# Side-chain edits in a nanobody modelled against a Francisellaceae 8-oxo-dGTP diphosphatase

Target, 8-oxo-dGTP diphosphatase: MIKASIGIILNEERSKVYLSLRQAHQTYSGFWEFPGGKVEENESYEECIKREIFEEVGIIAQELELLEKKDYINKYNIHIFLEFYLITKYEGLPKAKEGQKLKLVNIYDLNKYNILPASESVIEKLIKLNKQI

Starting nanobody (VHH): EVQLQESGGGLVQAGGSLRLSCAASGRTSSVKYMGWFRQAPGKEREFVAEIRLKRGRTYYADSVKGRFTISRDNAKNTVYLQMNSLKPEDTAVYYCAAWGTWDFLLDYWGQGTQVTVSS

Backbone model:
Amino acid sequence: MIKASIGIILNEERSKVYLSLRQAHQTYSGFWEFPGGKVEENESYEECIKREIFEEVGIIAQELELLEKKDYINKYNIHIFLEFYLITKYEGLPKAKEGQKLKLVNIYDLNKYNILPASESVIEKLIKLNKQI
Amino acid sequence: EVQLQESGGGLVQAGGSLRLSCAASGRTSSVKYMGWFRQAPGKEREFVAEIRLKRGRTYYADSVKGRFTISRDNAKNTVYLQMNSLKPEDTAVYYCAAWGTWDFLLDYWGQGTQVTVSS
Repeated sequence: MIKASIGIILNEERSKVYLSLRQAHQTYSGFWEFPGGKVEENESYEECIKREIFEEVGIIAQELELLEKKDYINKYNIHIFLEFYLITKYEGLPKAKEGQKLKLVNIYDLNKYNILPASESVIEKLIKLNKQI
Repeated sequence: EVQLQESGGGLVQAGGSLRLSCAASGRTSSVKYMGWFRQAPGKEREFVAEIRLKRGRTYYADSVKGRFTISRDNAKNTVYLQMNSLKPEDTAVYYCAAWGTWDFLLDYWGQGTQVTVSS
């Protein structure tokens, strides 16, 4: 069973999120993605995303809110059990630690970005939450 | 660029074993996962096994669990697929792949190696 955890890093006002641009050598080059990774043995989804965010963007996540769980089936018919977390409080400033381009994007502009397929439903949820402020 | 070179394919009788190798070369610093996919004649390419290079965590397709083992040799930038208790339905071209993301957005592929399992 493959489990993955994805983190949506908000700014302090919760009006913007961080996205990473996929590089020229990568599949889906030019698409944008949220940080994330596979859950390791003896690791929770929350522990996983805290570890991955520290490795990828250099912040220490302090407060997380579960946004969505789903069974994502990719183009190879592989089931990936996903949990998406809002990262609402953290230490440090997000920085690109893996050579990626990191950009802070207004939530209401997210529809203008080509987002990886697994995260498309989360975009709708983020926009709805932003309107309820 | 990353180049992937498979070896170890061949003809084997049902119940037998083979060990495949995939050596990676080039700019491997962005590669977090390596694994194996296979394609039988007239069928779609399907997942077989993966390994996370940094921590060694493995995942297998249900059809191969308990029979196949993926492993790595970090010093050689090489992953292996030990295939035991082979069945005729395991006959396929086996492809090595390498990628950097959890969702199997595969960045690099080898040319493939044929595995044929006779009854």

Numbering is sequential along each chain and follows no antibody scheme. The target site combines a hydrophobic pocket (Ala4, Ile6, Ile80, Leu82), an acidic patch (Glu40, Glu52, Glu55, Glu98) near Lys38, and a loop running from His25 to Tyr28. The binder's CDR3 places Trp102 in the pocket and follows the loop, while CDR1 and CDR2 meet the charged residues.

All structures are modelled, and every statement about binding rests on a computed assessment of the interface, not a measurement. Each trial is made from, and compared with, the best variant so far, called the working design.

## Trial 1: Leu105Phe + Leu106Met

Leu105Phe + Leu106Met, in CDR3, is predicted to be damaging. In the working design, Leu105 rests against target Thr27, Tyr28 and Leu116, while Leu106 meets target Tyr76 and hydrogen-bonds through its backbone to target Thr27. The variant cannot be placed reliably, so its contacts are unknown, and neither edit can be singled out.

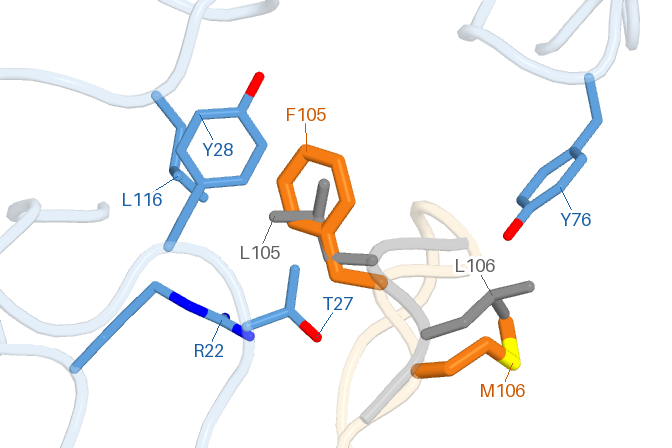
Leu105Phe + Leu106Met near target Thr27, Tyr28, Tyr76 and Leu116, with old side chains gray, new ones orange and target residues blue. These views use one predicted model apiece and draw its polar contacts as dashes; the text goes by what most predictions agree on, which may be fewer bonds.

## Trial 2: Tyr59Met

With Tyr59Met, the modelled interaction gets weaker. This CDR2 tyrosine lies against target Met1 and Ile2 and hydrogen-bonds to the Met1 backbone. Methionine has neither the ring nor the hydroxyl, which may account for the loss, although the variant's position on the target is uncertain.

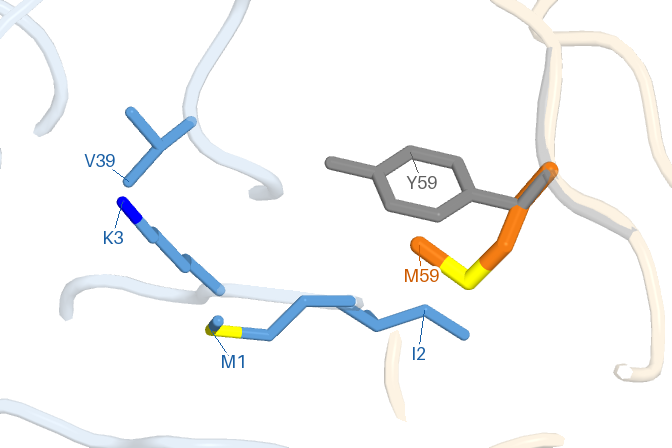
Tyr59Met, overlaid on the earlier design's pose, beside target Met1, Ile2, Lys3 and Val39.

## Trial 3: Asp103Leu

Asp103Leu is predicted to be damaging. The CDR3 aspartate only grazes target Asn74, Ile80 and Leu116, and the leucine variant yields no dependable binding geometry. These contacts do not explain the result, since the partly hydrophobic surroundings might be expected to accept leucine.

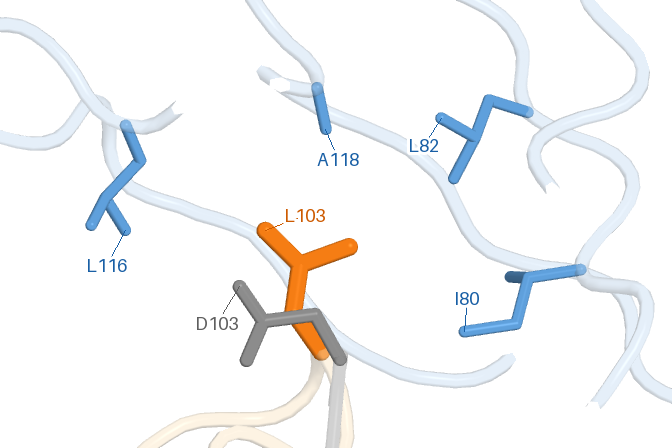
Asp103Leu with target Ile80, Leu82, Leu116 and Ala118.

## Trial 4: Arg52Lys + Tyr59Ala

Arg52Lys + Tyr59Ala makes the modelled interaction much weaker. In CDR2, Arg52 forms salt bridges with target Glu40 and Glu52, despite the nearby positive charge of target Arg51. Lysine keeps the charge but offers fewer hydrogen-bond donors, and alanine removes the ring that covers target Met1 and Ile2. Either change could contribute, and no trustworthy model of the complex is available to separate them.

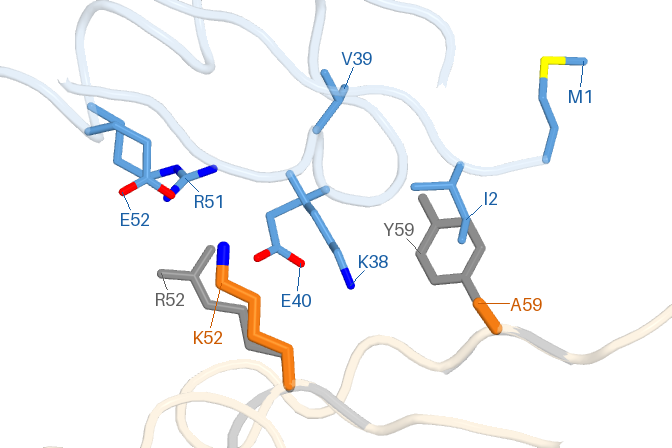
Arg52Lys + Tyr59Ala, overlaid on the earlier design's pose, near target Met1, Ile2, Glu40, Arg51 and Glu52.

## Trial 5: Arg57Ser + Leu105Glu

The pair Arg57Ser + Leu105Glu is predicted to be damaging. Arg57, in CDR2, runs along target Glu40 and Glu41 and hydrogen-bonds to the backbone of target Val39. Binder Leu105 sits by target Tyr28 and Leu116, where burying a carboxylate would plausibly be costly. The variant's placement is unresolved, however, and this trial alone cannot divide the effect between the edits.

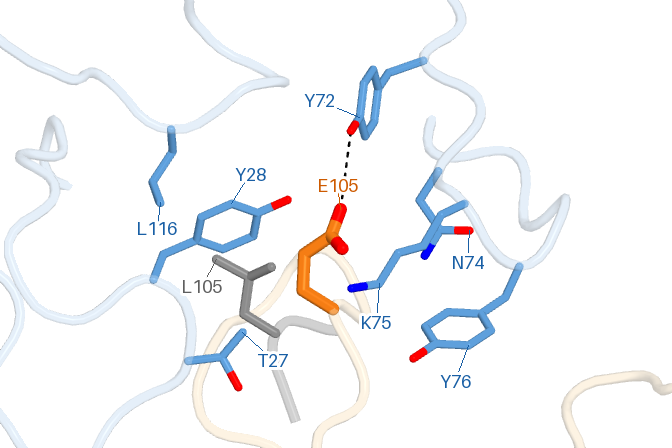
Leu105Glu among target Thr27, Tyr28, Tyr76 and Leu116.

## Trial 6: Glu50Gln + Arg52Lys

Under Glu50Gln + Arg52Lys, both in CDR2, the modelled interaction gets far weaker. Glu50 forms a salt bridge with target Lys38, which neutral glutamine cannot reproduce, and the new contacts cannot be assigned with confidence. Arg52Lys also features in the large loss of trial 4, which casts suspicion on lysine here, but each time it has a companion edit.

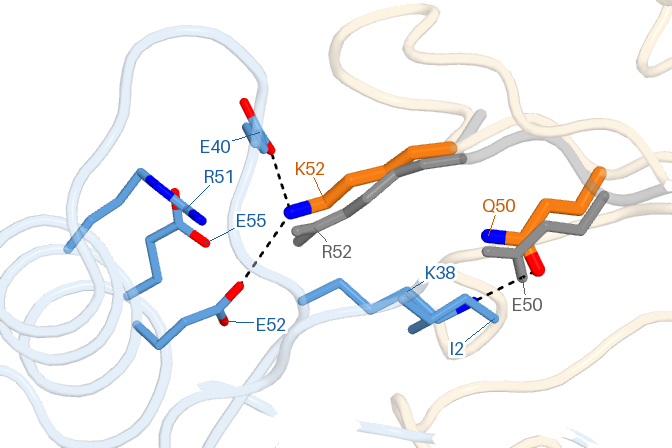
Glu50Gln + Arg52Lys facing target Lys38, Glu40, Arg51 and Glu52.

## Trial 7: Gly100Arg

Gly100Arg is predicted to be advantageous and enters the working design. The CDR3 glycine makes no lasting contact, whereas arginine lies against target Glu98 and forms a salt bridge with it. Binder Lys32 also gains a salt bridge to target Glu52, and binder Asp107 trades a hydrogen bond with target Thr27 for one with Gln26. A long cationic side chain appears to suit this edge of the acidic patch.

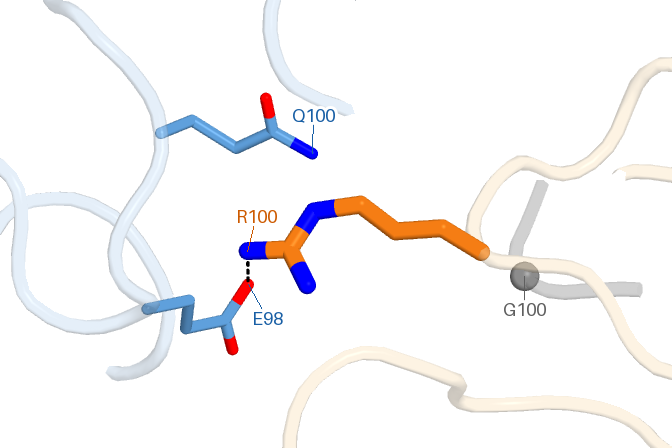
Gly100Arg beside target Glu98 and Gln100.

## Trial 8: Arg100Ser

Arg100Ser is predicted to be tolerated, with no clear gain, so arginine stays. Serine gives up the salt bridge to target Glu98 and hydrogen-bonds to target Gln26, while binder Asp107 loses its own bond to that residue. One polar contact seems able to stand in for another, suggesting that positive charge is not essential at binder position 100.

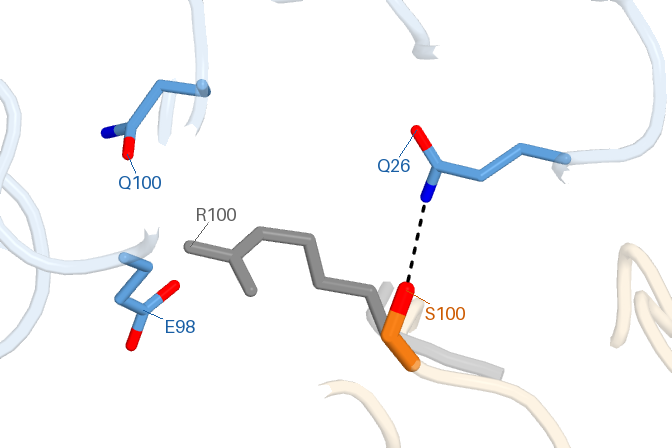
Arg100Ser with target Gln26, Glu98 and Gln100.

## Trial 9: Trp99Gln

Trp99Gln weakens the modelled interaction. Both side chains at this CDR3 position only brush target Lys38, so direct contact does not account for the difference. Elsewhere, binder Arg100 loses its salt bridge to target Glu98 and binder Leu105 leaves target Arg22, although binder Tyr59 and Trp109 gain packing. The tryptophan may support the shape of CDR3.

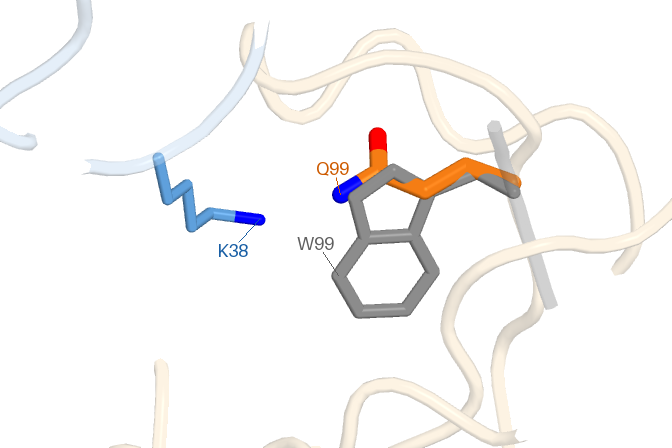
Trp99Gln next to target Lys38.

## Trial 10: Lys32Ile

Lys32Ile, in CDR1, is predicted to be damaging. The lysine forms salt bridges with target Glu52, Glu56 and Glu98, whereas isoleucine finds no consistent partner. The likely cause is that a short, nonpolar side chain can neither reach this cluster of carboxylates nor offset its charge.

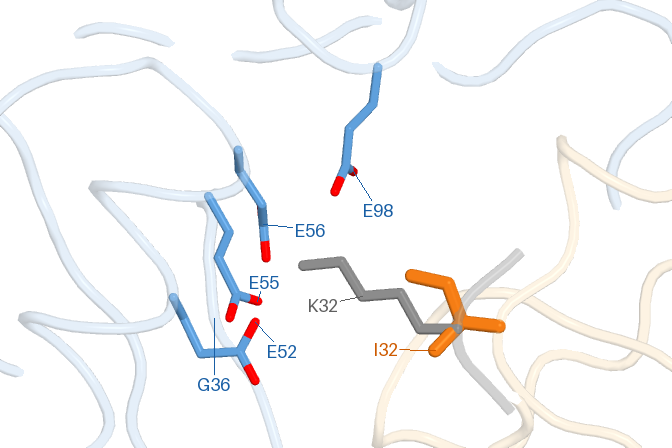
Lys32Ile opposite target Glu52, Glu55, Glu56 and Glu98.

## Trial 11: Arg27Asn + Leu105Phe

With Arg27Asn + Leu105Phe, the modelled interaction gets weaker. Arg27, in CDR1, has only a marginal contact with target Gly99, which asparagine drops. Phenylalanine keeps the leucine's contacts with target Arg22, Tyr28 and Leu116 but exchanges Thr27 for Pro117. The ring may fit less well against the target loop, though the paired edits leave this open.

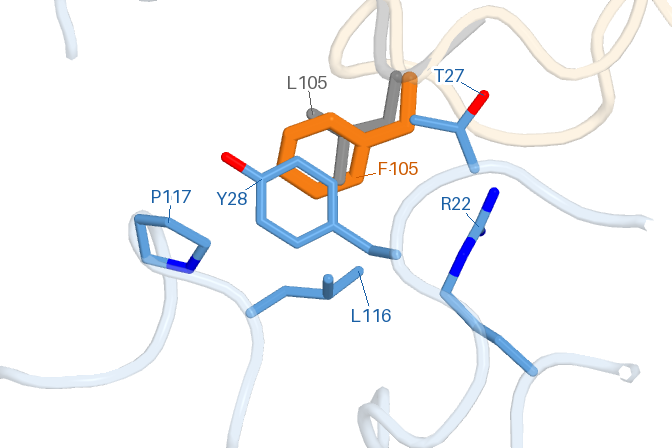
Leu105Phe among target Arg22, Thr27, Tyr28, Leu116 and Pro117.

## Trial 12: Arg27Asn

Arg27Asn alone leaves the modelled interaction essentially unchanged and is not carried forward. Only the glancing contact with target Gly99 disappears. This points to Leu105Phe as the probable source of the loss in trial 11.

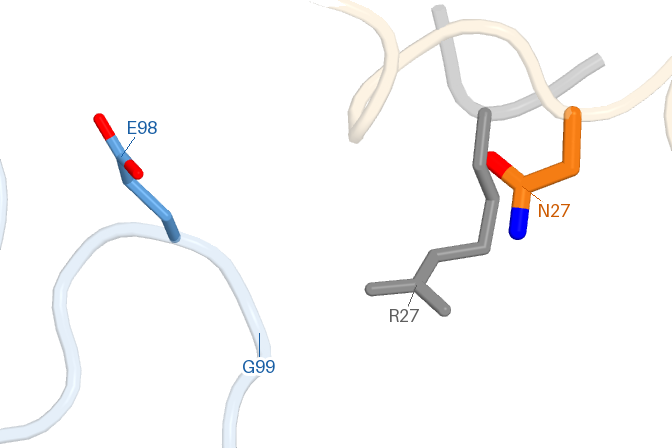
Arg27Asn near target Glu98 and Gly99.

## Trial 13: Leu105Tyr + Asp107Leu

Leu105Tyr + Asp107Leu is predicted to be damaging. Tyrosine leaves target Thr27 and Tyr28 for Phe31 and Pro117, and its backbone hydrogen-bonds to target Arg22. Leucine at 107 loses the aspartate's salt bridge to target Arg22 and hydrogen bond to Gln26, with nothing in return. Binder Leu106 also loses its contacts and Arg100 its salt bridge, suggesting that the pair unseats this stretch of CDR3.

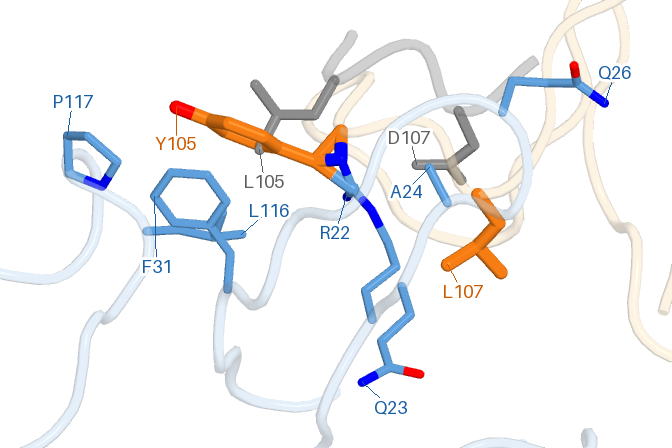
Leu105Tyr + Asp107Leu with target Arg22, Gln26, Phe31, Leu116 and Pro117.

## Trial 14: Leu106Ile

Leu106Ile makes the modelled interaction much stronger and joins Gly100Arg in the working design. Isoleucine retains the backbone hydrogen bond to target Thr27 but adds no contact. In this model, its packing against target Tyr76 lapses, as do some contacts of binder Trp102, Leu105 and Asp107. The contacts therefore leave the gain unexplained. One possibility is that the β-branched side chain steadies the backbone in a suitable conformation.

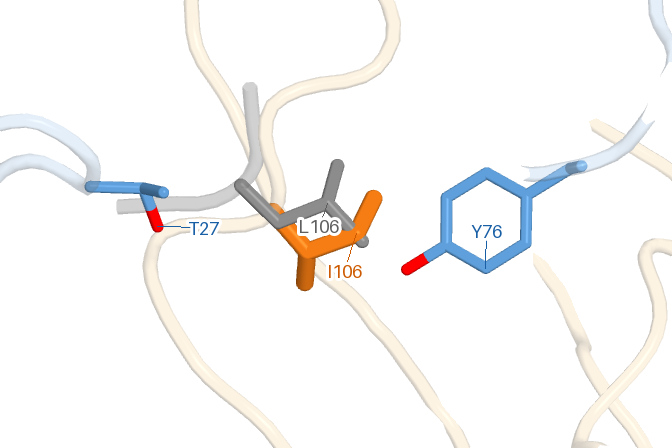
Leu106Ile beside target Thr27 and Tyr76.

## Trial 15: Arg27Ser + Leu105Tyr

The combination Arg27Ser + Leu105Tyr is predicted to be damaging. Serine loses only a faint contact with target His25, and tyrosine meets the same target residues as leucine: Thr27, Tyr28 and Leu116. Binder Tyr59 and Arg100 gain hydrogen bonds and Arg57 loses one, while binder Trp102 and Phe104 part from target Ala118 and Ile80, respectively. Since position 27 accepts asparagine, the bulkier residue at 105 is the likelier cause, perhaps by disturbing neighbouring packing.

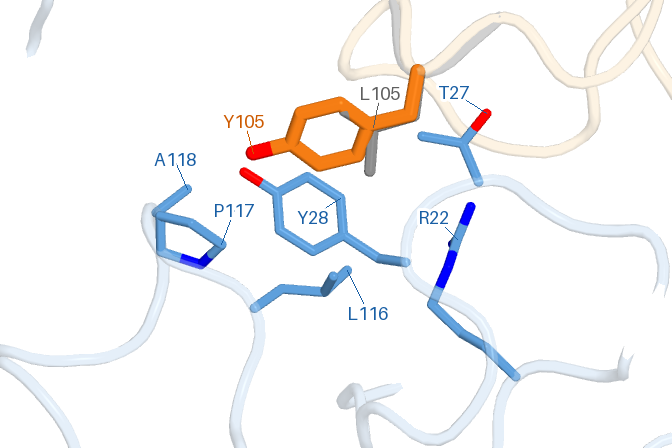
Leu105Tyr near target Thr27, Tyr28, Leu116 and Ala118.

## Trial 16: Arg52Asn + Phe104Tyr

Arg52Asn + Phe104Tyr is predicted to be advantageous, and both edits are carried forward. Asparagine replaces the salt bridge to target Glu40 with a hydrogen bond. In CDR3, tyrosine preserves the ring's packing against target Ile2, Lys38, Tyr76, Ile78 and Ile80 and adds a hydrogen bond to Lys38. The benefit could come from that bond, from having less positive charge near target Arg51, or from both.

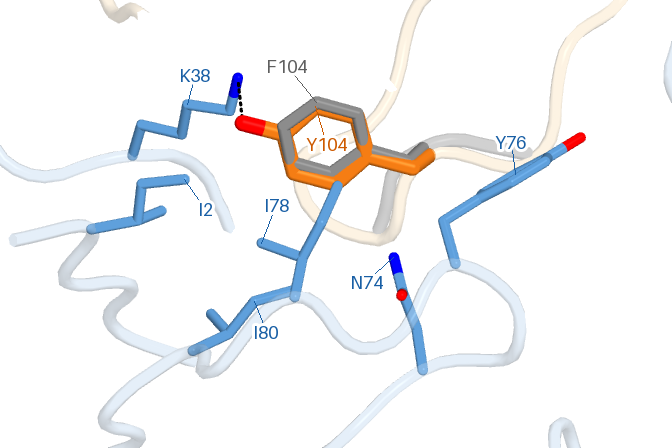
Phe104Tyr surrounded by target Ile2, Lys38, Tyr76, Ile78 and Ile80.

## Trial 17: Arg57Ser

Arg57Ser is predicted to be tolerated, and the working design keeps arginine. The salt bridge to target Glu41 and the bond to the target Val39 backbone give way to a hydrogen bond with target Glu40, which may compensate. The result makes Leu105Glu the more likely cause of the loss in trial 5, although the surrounding sequence differs.

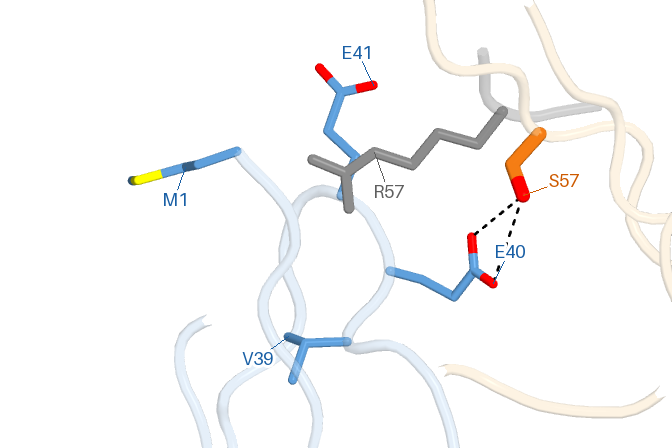
Arg57Ser alongside target Met1, Val39, Glu40 and Glu41.

## Trial 18: Asp107Tyr

After Asp107Tyr, the modelled interaction gets weaker. Aspartate lies against target Gln26 and hydrogen-bonds to the backbone of target Thr27, whereas tyrosine leans on target Arg22. Binder Leu105 and Ile106 lose their packing against target Thr27 and Tyr76, respectively. New contacts, including a salt bridge from binder Asp103 to target Arg22, apparently do not make up for the reduced contact with the loop.

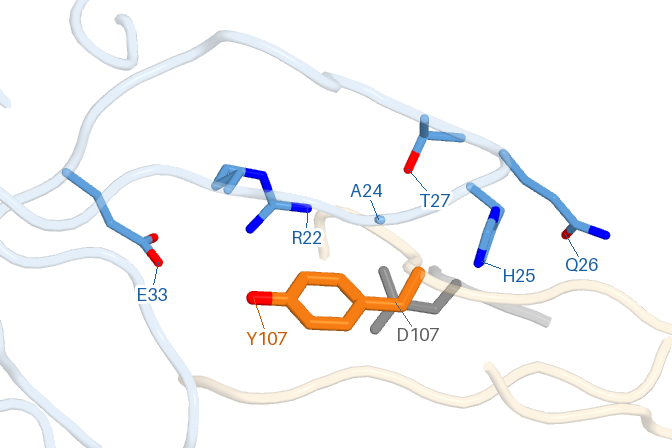
Asp107Tyr with target Arg22, His25, Gln26 and Thr27.

## The highest-ranked design

The best design of the series carries Arg52Asn + Gly100Arg + Phe104Tyr + Leu106Ile. Its modelled interaction is much stronger than that of the starting nanobody, and its interface is predicted with confidence.

Final sequence: EVQLQESGGGLVQAGGSLRLSCAASGRTSSVKYMGWFRQAPGKEREFVAEINLKRGRTYYADSVKGRFTISRDNAKNTVYLQMNSLKPEDTAVYYCAAWRTWDYLIDYWGQGTQVTVSS

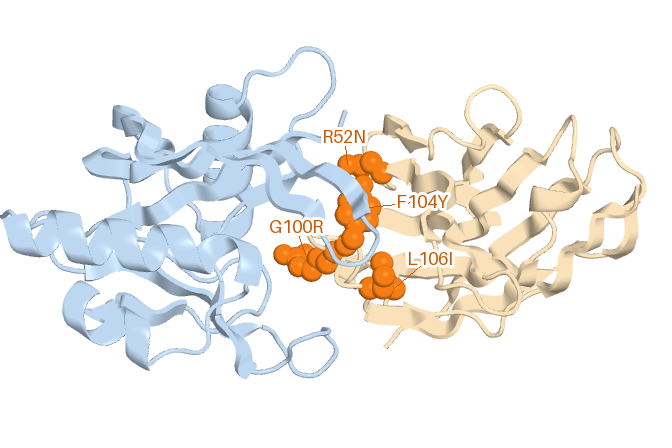
The whole final complex, with the target pale blue, the binder pale orange and the side chains that differ from the start as orange spheres.

## What the predictions favor at this site

The models centre on a hydrophobic CDR3 core. Binder Trp102, which no trial varies, fills the pocket, and an aromatic ring at 104 covers target Ile2, Ile78 and Ile80. Tyrosine there also bonds to target Lys38 and is favored together with Asn52. Along the target loop, the predictions prefer leucine at binder position 105, isoleucine at 106 and a small hydrogen-bond acceptor, aspartate, at 107.

Around this core, they favor a positive side chain at binder position 32, facing the target's glutamates, and a polar one, arginine or serine, at 100. They also favor keeping binder Tyr59, Trp99 and Asp103, although the last two make little direct contact, and possibly Glu50 opposite target Lys38. Binder positions 27 and 57 each accept a smaller polar residue.

The predictions argue against nonpolar replacement of binder Lys32 or Asp103, aromatic or acidic residues at 105, and bulky residues at 107. Lysine at 52 also warrants caution, although the evidence there, as at 105, comes from paired edits.